Design review: a minibinder against schlafen-like protein 1 from Malacalcyonacea

The target is schlafen-like protein 1 from Malacalcyonacea; the sequence shown may be one domain of it.

Target sequence: MYRKGEKYKTKPGRTYFFINQPGFPEKKFTEAINTYCNALINSDGGIIVFGVDDSGYVNGFELSRKYEDMYKLRFDAAIRQMRPTIHPHQYRLNVMYIEKQRRAIFEIRMSAGELEHIYENSKQEMYIVKDKKLYGPLHPCEIHQIVLAKFKEEISTLIIKNNQPQQMKLQNQEEIIALENSTVKNTIPSQIEEKKAQINISSDDLEIVKVVKKSKLNKITWP

Starting binder sequence: SEREREFEEVIREARRLLDEILGLGRRYGLKSSFWDWYQENKKILEELFKRYEREGPRSEELLFQFELRVELLRDSKEEIEEEEREERRERRRR

Folding the sequences together gives this model.
């Protein structure tokens, strides 16, 4: 549980975005989901925190019960408008109350999406995380380069796997007859792109969402 | 206009809630931390009213600020009332 003025706890190697205020549910908040959540699902996942300043200190924001429900509805609506469809286990919004007076933060956890997909938001825009920063909207030429880079990396991985076991055998016998016999048509790479995409998913999926506790306001004197 | 009506309704509700909360504070003899909180919220509403006078009913952001303040006041009123009900129950157990 955080207090105002505490530093938000981060893990090395994970992407975090800090936004001090969520703004209107229908406007600034929805726009943040359409950009930051989209960037995270298109990359390695991460966390967006509303109510934390640029330096990483918790400020929180005032939140009523009615607006808590409205933000949850707007979050779900914005996520469900993304294409391809994001699975429910890939996203979670936690409301975390700070000690006093209906102040809260929002903690949004996003996993990495399916590697064979690039997700668009409701504006048909696509974002990514580049060097831990938001990057986008992507132009068609940038999308093309991302697809080519993923394809080239998949082919390189397959060449290394095929050569590594064969090279150990062939170095012992000093012949490369098996490599010459494996001159296979170059028609296989597209199926392997999907398998490589699956490998990138496993590193960041383990975080369990913290239970949101009720405010202490029910038993507290006014400030 | 429709927006003008929305502002009039939320402003009326804010004033009503503020008056009710004032009455609860007096009725239950609430302490100085409540009165500091009450005065701060009254001040916030007064600044929103001044903004409304300058800007008129065009700002969705201003309407949101009024609506948020109303809902915060409603939540606080419910908490005051629930706390007093709980204290009454505890006195009766004696």
């Amino acid at each position: 549980m955080y207090r105002k003025g505490e530093k938000y706890k981060t893990k090395p190697g994970r992407t975090y975005f800090f936004i001090n205020q969520p703004g209107f549910p229908e406007k600034k908040f929805t726009e943040a989901i359409n950009t930051y959540c989209n960037a995270l699902i298109n990359s390695d996942g991460g966390i967006i925190v509303f109510g934390v300043d640029d330096s990483g200190y918790v400020n929180g924001f005032e939140l009523s019960r009615k607006y808590e429900d409205m933000y949850k509805l707007r979050f779900d609506a914005a996520i469900r408008q993304m294409r391809p469809t994001i699975h429910p286990h890939q996203y979670r919004l936690n409301v975390m109350y700070i000690e006093k007076q209906r102040r809260a933060i929002f903690e949004i956890r996003m996993s990495a999406g399916e590697l064979e997909h690039i997700y668009e938001n409701s504006k048909q825009e696509m974002y990514i995380v580049k060097d831990k920063k938001l990057y986008g909207p992507l132009h068609p030429c940038e999308i093309h380069q991302i697809v080519l880079a993923k394809f080239k990396e998949e082919i390189s991985t397959l060449i290394i796997k095929n050569n590594q076991p064969q090279q150990m055998k062939l170095q012992n016998q000093e012949e490369i007859i098996a490599l010459e016999n494996s001159t296979v048509k170059n028609t296989i790479p597209s199926q392997i792109e999907e398998k490589k995409a699956q490998i990138n998913i496993s590193s960041d999926d383990l975080e369990i969402v913290k239970v949101v506790k009720k405010s202490k306001l029910n038993k507290i004197t006014w400030p | 206009s429709e927006r003008e009506r929305e502002f009039e309704e939320v402003i009326r509700e804010a004033r009503r809630l503020l008056d009710e909360i004032l009455g609860l504070g007096r009725r239950y003899g609430l302490k100085s931390s409540f009165w500091d909180w009450y005065q701060e919220n009254k001040k916030i509403l007064e600044e929103l009213f001044k903004r409304y006078e300058r800007e008129g009913p065009r700002s969705e952001e201003l309407l949101f600020q009024f609506e948020l303040r109303v809902e915060l006041l409603r939540d606080s009123k419910e908490e005051i009332e629930e706390e007093e009900r709980e204290e009454r129950r505890e006195r009766r157990r004696r």

The structures and the changes in binding described here were all computed, by a model that scores predicted interfaces, and none was measured in a laboratory.

Trial 1 logged the replacement E67Q, with the starting design as the parent, the name used here for the best design so far. Predicted affinity for the target: improved, by a large margin. Binder residue 67 sits on helix 3. Glu67 hydrogen-bonded to the target's Tyr67, and Gln67 did the same, so the listed contact does not explain the size of the gain. One inference is that a neutral amide suits this spot better than a negative charge, since it can still hydrogen-bond to a tyrosine. Q67 was carried forward into the new parent.

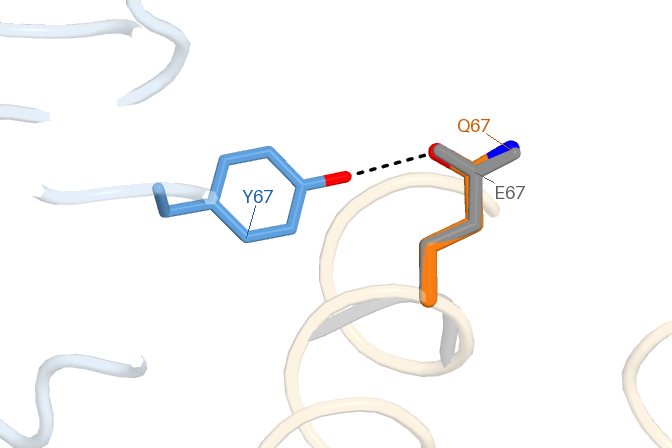
Close-up of E67Q, with the old side chain in gray, the new one in orange and the target's Tyr67 in blue; the old binder is laid onto the new pose. Here and below, any dashes link polar atoms that lie close in one sampled model; the text follows the consensus of the predictions, so the two can differ.

Trial 2 paired R58D with R69L. Here's my read on the pair: probably a large loss in affinity, as modelled. In the parent, Arg58, in the loop before helix 3, had no lasting contact with the target, while Arg69, on helix 3, formed a salt bridge with the target's Glu62. With both replacements in place, the model could not settle on a reliable placement for the binder. Leucine has no charge with which to answer Glu62, which may be part of the reason, but this trial alone cannot divide the loss between the two changes. Neither was kept.

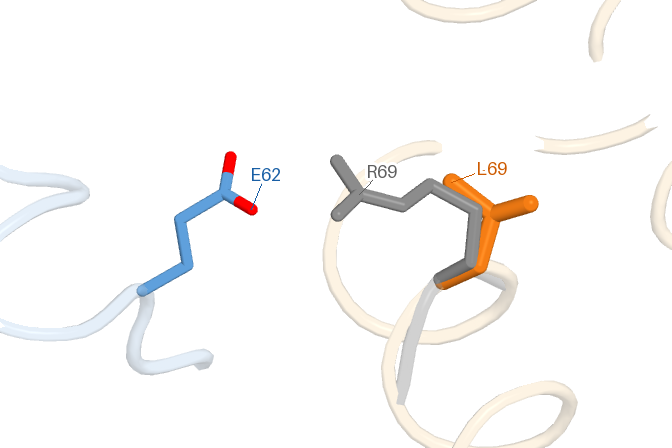
Close-up of R69L, with the target's Glu62 drawn and the variant laid onto the earlier design's pose.

Trial 3 tested E61L. Engineered into the parent, this replacement was predicted to loosen binding to the target severely. Residue 61 is near the start of helix 3, and neither Glu61 nor Leu61 made a steady contact with the target. The binder's predicted placement shifted, but the contacts do not say why the cost was so high. Glu61 stayed.

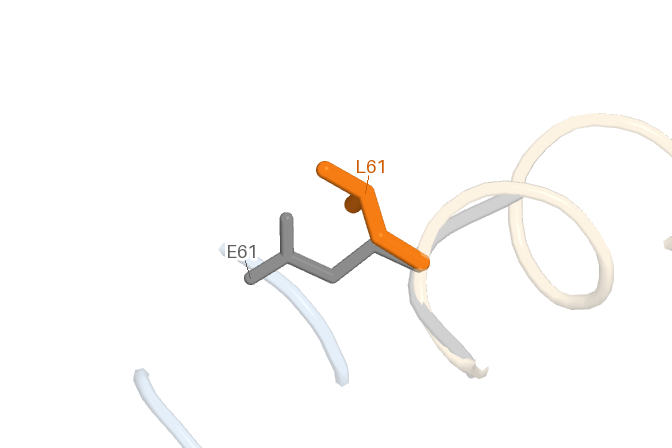
Close-up of E61L, with the old binder laid onto the new pose and no target residue close enough to be drawn.

Trial 4 was L68V. Introducing it into the binder decreased its predicted affinity for the target, a plain loss rather than a drastic one. Leu68, on helix 3, packed against the target's Tyr67, and Val68 still did. The placement shifted, and the binder's Asp75 gained packing against the target's Ser64, which evidently did not compensate. Valine is smaller than leucine, so it probably covers less of the tyrosine ring. The parent kept Leu68.

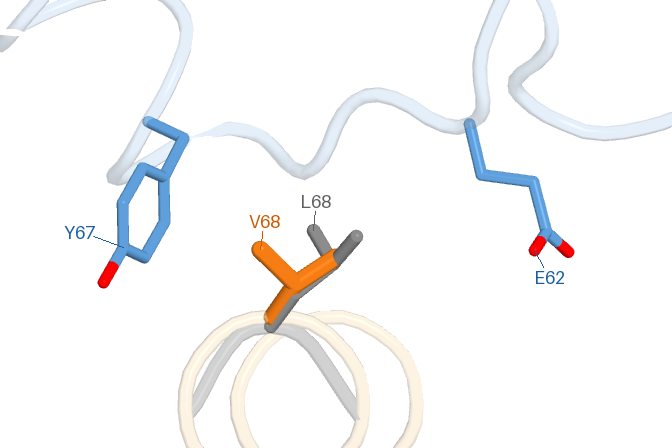
Close-up of L68V, with the target's Glu62 and Tyr67 drawn and the old binder laid onto the new pose.

Trial 5 returned to position 69 with R69Q alone. The replacement likely makes the binder much looser than the parent, according to the model. Arg69 had its salt bridge with the target's Glu62; with Gln69, no dependable placement emerged. Glutamine is polar but uncharged, so polarity without a positive charge seems not to be enough here. That also fits the loss seen with leucine. Arg69 was retained.

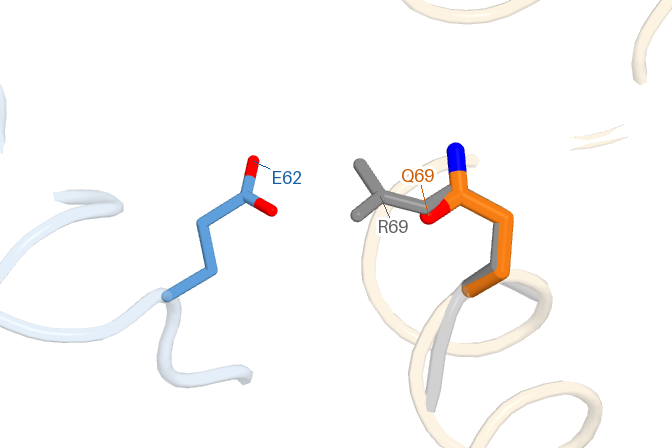
Close-up of R69Q, with the target's Glu62 drawn and the variant laid onto the earlier design's pose.

Trial 6 logged L72H together with E79D. Predicted affinity for the target: worsened, and by a lot. Both residues are on helix 3. In the parent, Leu72 packed against the target's Glu62, Ser64 and Arg102, and Glu79 formed a salt bridge with Arg102. The double variant gave no trustworthy placement. Histidine is more polar than leucine and may suit that packing position poorly, though the pair was not separated here. Both replacements were dropped.

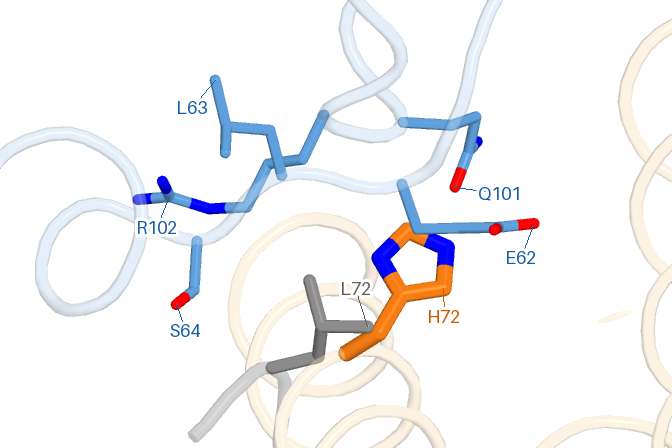
Close-up of L72H, with the target's Glu62, Leu63, Ser64, Gln101 and Arg102 drawn.

Trial 7 tried R58D by itself. Here's my read: probably no real difference in affinity, on the model's evidence. Arg58 had no steady contact with the target in this parent, and neither did Asp58, although the placement shifted. With no contact at stake, even a reversal of charge could plausibly pass with little effect. It also suggests that R58D alone was not what sank its earlier pairing with R69L. The parent kept Arg58.

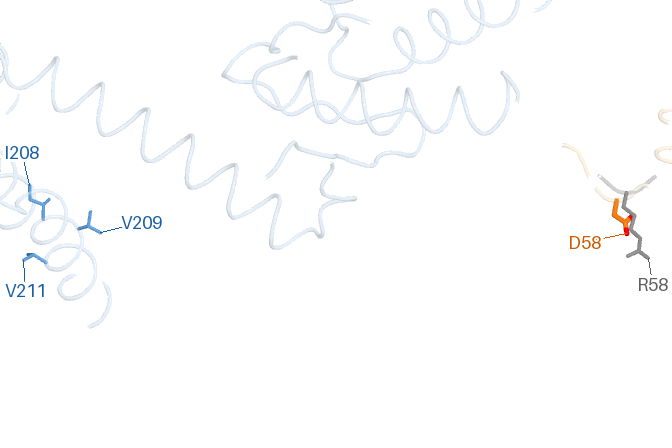
Close-up of R58D, with the target's Ile208, Val209 and Val211 drawn.

Trial 8 combined I44K, on helix 2, with E79D, on helix 3. Engineered into the parent, the two replacements were predicted to tighten binding to the target. Ile44 had touched nothing steadily; Lys44 formed a salt bridge with the target's Glu62. Glu79 had paired with the target's Arg102, and the shorter Asp79 paired with both Arg65 and Arg102. The placement shifted, and the binder's Asp75 also gained a salt bridge with Arg65. The added opposite-charge pairs probably helped, but the gain belongs to the two changes together. Both were carried forward.

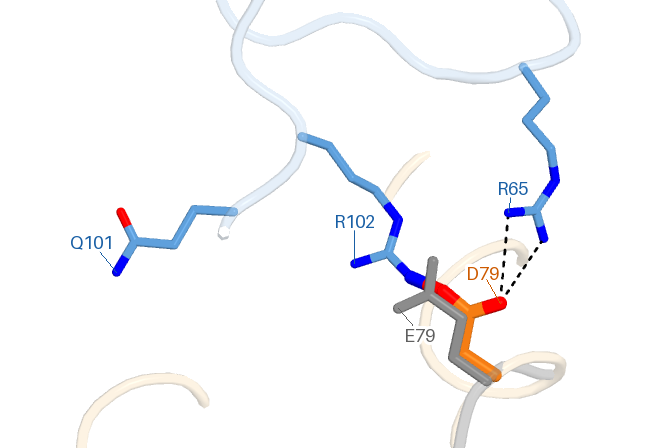
Close-up of E79D, with the target's Arg65, Gln101 and Arg102 drawn.

Trial 9 introduced L72Y into the binder, which greatly decreased its predicted affinity for the target. Tyr72 still packed against the target's Glu62 and Arg102 but lost Ser64. The placement shifted, and the hydrogen bond from the binder's Gln67 to the target's Tyr67 disappeared. Tyrosine is bulkier than leucine and carries a hydroxyl, so it may simply fit this spot less well. Leu72 remained.

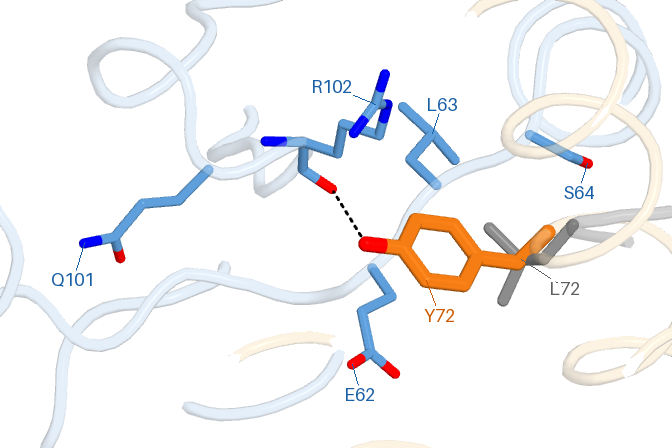
Close-up of L72Y, with the target's Glu62, Leu63, Ser64, Gln101 and Arg102 drawn.

Trial 10 was W37E, on helix 2. It likely makes the binder tighter than the parent, the model predicts. Trp37 had only grazed the target's Gln101, whereas Glu37 packed against the target's Arg102 and formed a salt bridge with it. The placement shifted too: on helix 1, the binder's Glu8 and Ile11 now packed against the target's Leu217, and Ile11 also reached Trp222. The hydrogen bond between the binder's Gln67 and the target's Tyr67 was lost. A negative charge facing an arginine is a sensible explanation, though the new helix 1 contacts may have contributed. E37 was carried forward.

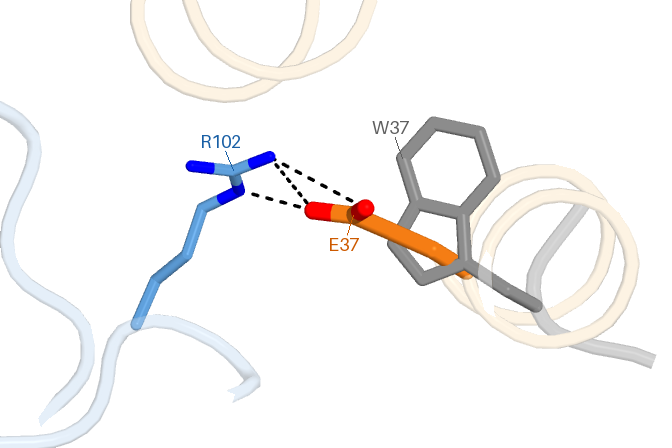
Close-up of W37E, with the target's Arg102 drawn and the old binder laid onto the new pose.

Trial 11 logged K44L with F64Y. Predicted affinity for the target: maintained. On helix 2, Lys44 had paired with the target's Glu62 while lying near the like-charged Arg103; Leu44 made only slight contact with Glu62. On helix 3, Phe64 had packed against the target's Gly23, Phe24, Pro25 and Tyr67. Tyr64 kept Phe24 and Tyr67 and added a hydrogen bond to Tyr71. The binder's Glu37 also gained a hydrogen bond to the target's Gln101. Gains and losses may have balanced, but the pair hides what each change did. Neither replaced the parent's residue.

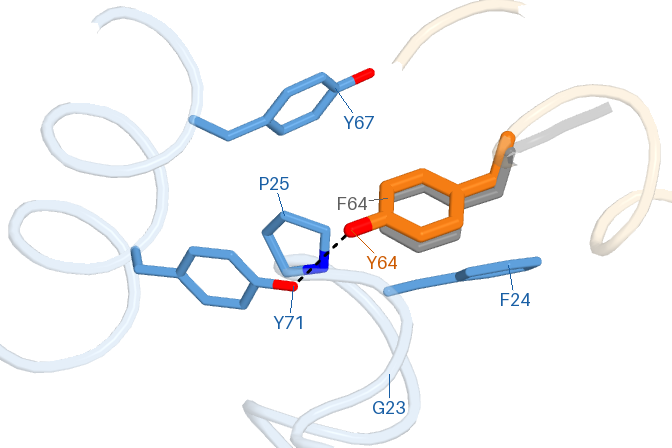
Close-up of F64Y, with the target's Gly23, Phe24, Pro25, Tyr67 and Tyr71 drawn.

Trial 12 paired E46D, on helix 2, with L72P, on helix 3. Here's my read: probably a large loss in affinity, again as computed. Glu46 had packed against the target's Trp222, and Leu72 against Glu62, Ser64 and Arg102. The variant had no reliable predicted placement. Proline tends to disrupt helices, which makes it a likely contributor, but E46D was not tested apart from it. The parent was unchanged.

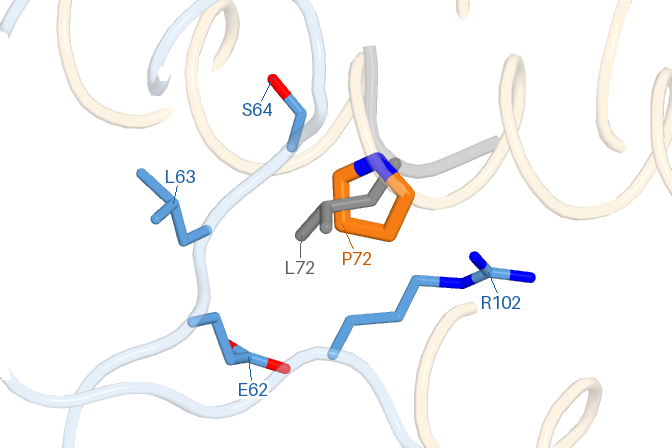
Close-up of L72P, with the target's Glu62, Leu63, Ser64 and Arg102 drawn and the variant laid onto the earlier design's pose.

Trial 13 put F49E and Y52R into helix 2. Engineered into the parent, the pair was predicted to preserve binding to the target. Phe49 had packed against the target's Leu217, Asn218, Ile220 and Trp222, and Tyr52 against Leu217; Glu49 and Arg52 held no steady contact. The placement shifted, the helix 1 contacts of Glu8 and Ile11 with Leu217 and Trp222 vanished, and Lys44 gained packing against Glu62. So much lost contact would suggest a weaker binder, and the contacts do not explain why the prediction held level. Phe49 and Tyr52 stayed in the parent.

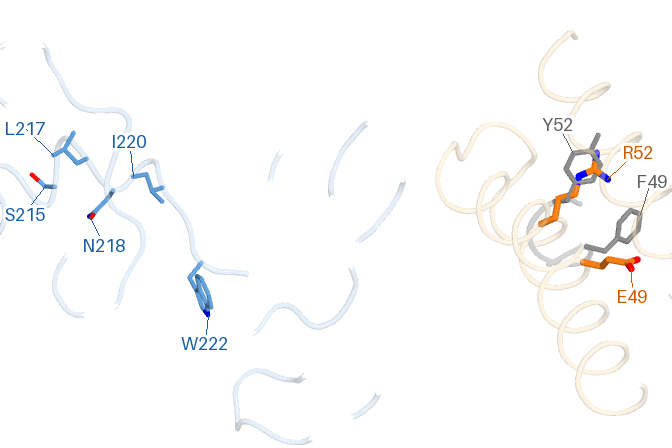
Close-up of F49E and Y52R, with the target's Ser215, Leu217, Asn218, Ile220 and Trp222 drawn.

Trial 14 introduced L72K into the binder, which sharply decreased its predicted affinity for the target. Lys72 packed only against the target's Ser64, losing Glu62 and Arg102. Nearby, the binder's Leu68 exchanged Tyr67 for Glu62 and Leu63, Asp75 lost its packing on Ser64, and Asp79 lost its salt bridge with Arg102. A charged side chain probably suits this packing position less well than a nonpolar one. Leu72 was kept.

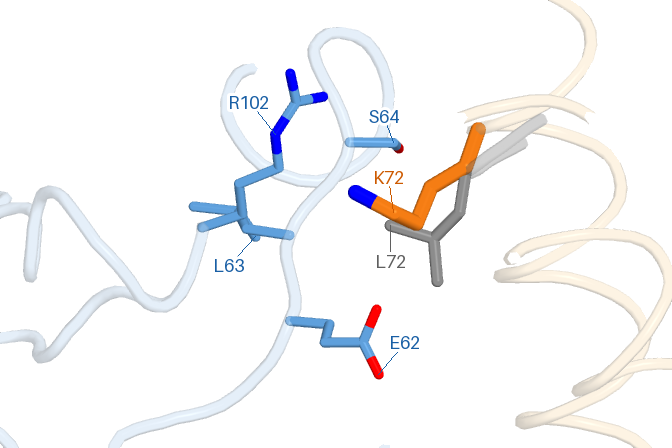
Close-up of L72K, with the target's Glu62, Leu63, Ser64 and Arg102 drawn.

Trial 15 combined D19F, on helix 1, with D75W, on helix 3. Together they likely make the binder far looser than the parent, by the model's estimate. Phe19 kept Asp19's packing against the target's Pro223. Asp75 had packed against the target's Ser64 and Arg65, formed a salt bridge with Arg65, and hydrogen-bonded to it through both side chain and backbone. Trp75 packed against Ser64, Arg65 and Arg102 but had none of those polar links. Gln67 regained its hydrogen bond to Tyr67, while the binder's Arg15 lost its packing on Ile220. Losing the negative charge beside Arg65 is a plausible cause, though D19F was not tested alone. The parent stood.

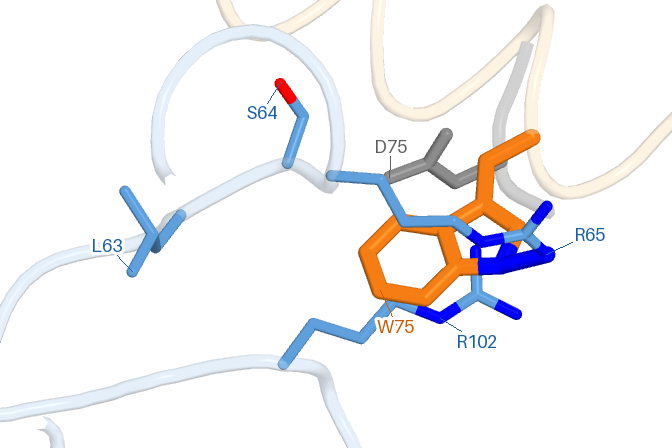
Close-up of D75W, with the target's Leu63, Ser64, Arg65 and Arg102 drawn.

The best design overall was therefore the one from trial 10, which carries E67Q, I44K, E79D and W37E. It is predicted to bind far better than the starting design, and the model is confident in its interface.

Final binder sequence: SEREREFEEVIREARRLLDEILGLGRRYGLKSSFWDEYQENKKKLEELFKRYEREGPRSEELLFQFQLRVELLRDSKEDIEEEEREERRERRRR

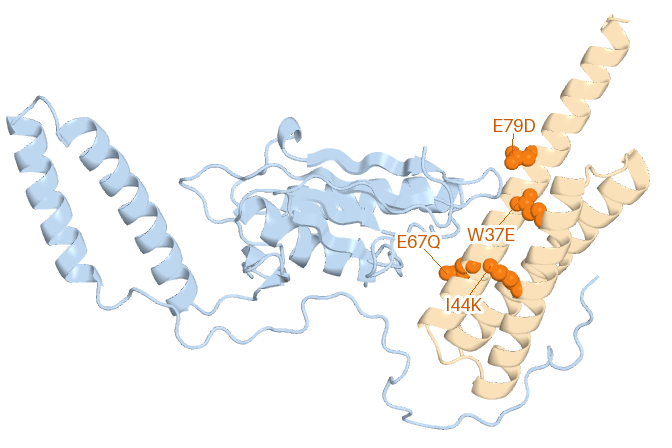
The whole final complex, with the target in pale blue, the binder in pale orange, and the side chains that differ from the start as orange spheres.

For this target, the predictions favor a binder whose third helix joins a nonpolar contact to well-placed charges. Position 72 needs leucine, packed against the target's Glu62, Ser64 and Arg102: tyrosine and lysine each cost a great deal alone, and histidine and proline did so in pairs. Position 68 also favors leucine over the smaller valine, against the target's Tyr67. Position 69 needs arginine to answer Glu62; neutral glutamine failed alone, as did leucine in a pair. At position 67, glutamine is strongly preferred to glutamate, although its hydrogen bond to Tyr67 comes and goes.

The target's Arg65 and Arg102 call for acidic partners. Glu37 has the clearest support, having been tested alone. Asp79 and Asp75 fit the same pattern, but their evidence comes from paired changes. Lys44 opposite Glu62 arrived in a favorable pair, yet swapping it for leucine alongside F64Y made no real difference, so it looks useful rather than essential.

Elsewhere there seems to be more freedom. Phe49 and Tyr52 pack against the target's tail around Leu217 to Trp222, but could be replaced together without a predicted loss. R58D was neutral when tried, but that was before the final pose, in which Arg58 hydrogen-bonds to the backbone of the target's Val209, so it deserves a fresh test. The main things to avoid are polar, bulky or helix-disrupting replacements at 72, loss of the positive charge at 69, and leucine at 61, which was costly even without a direct contact to explain it.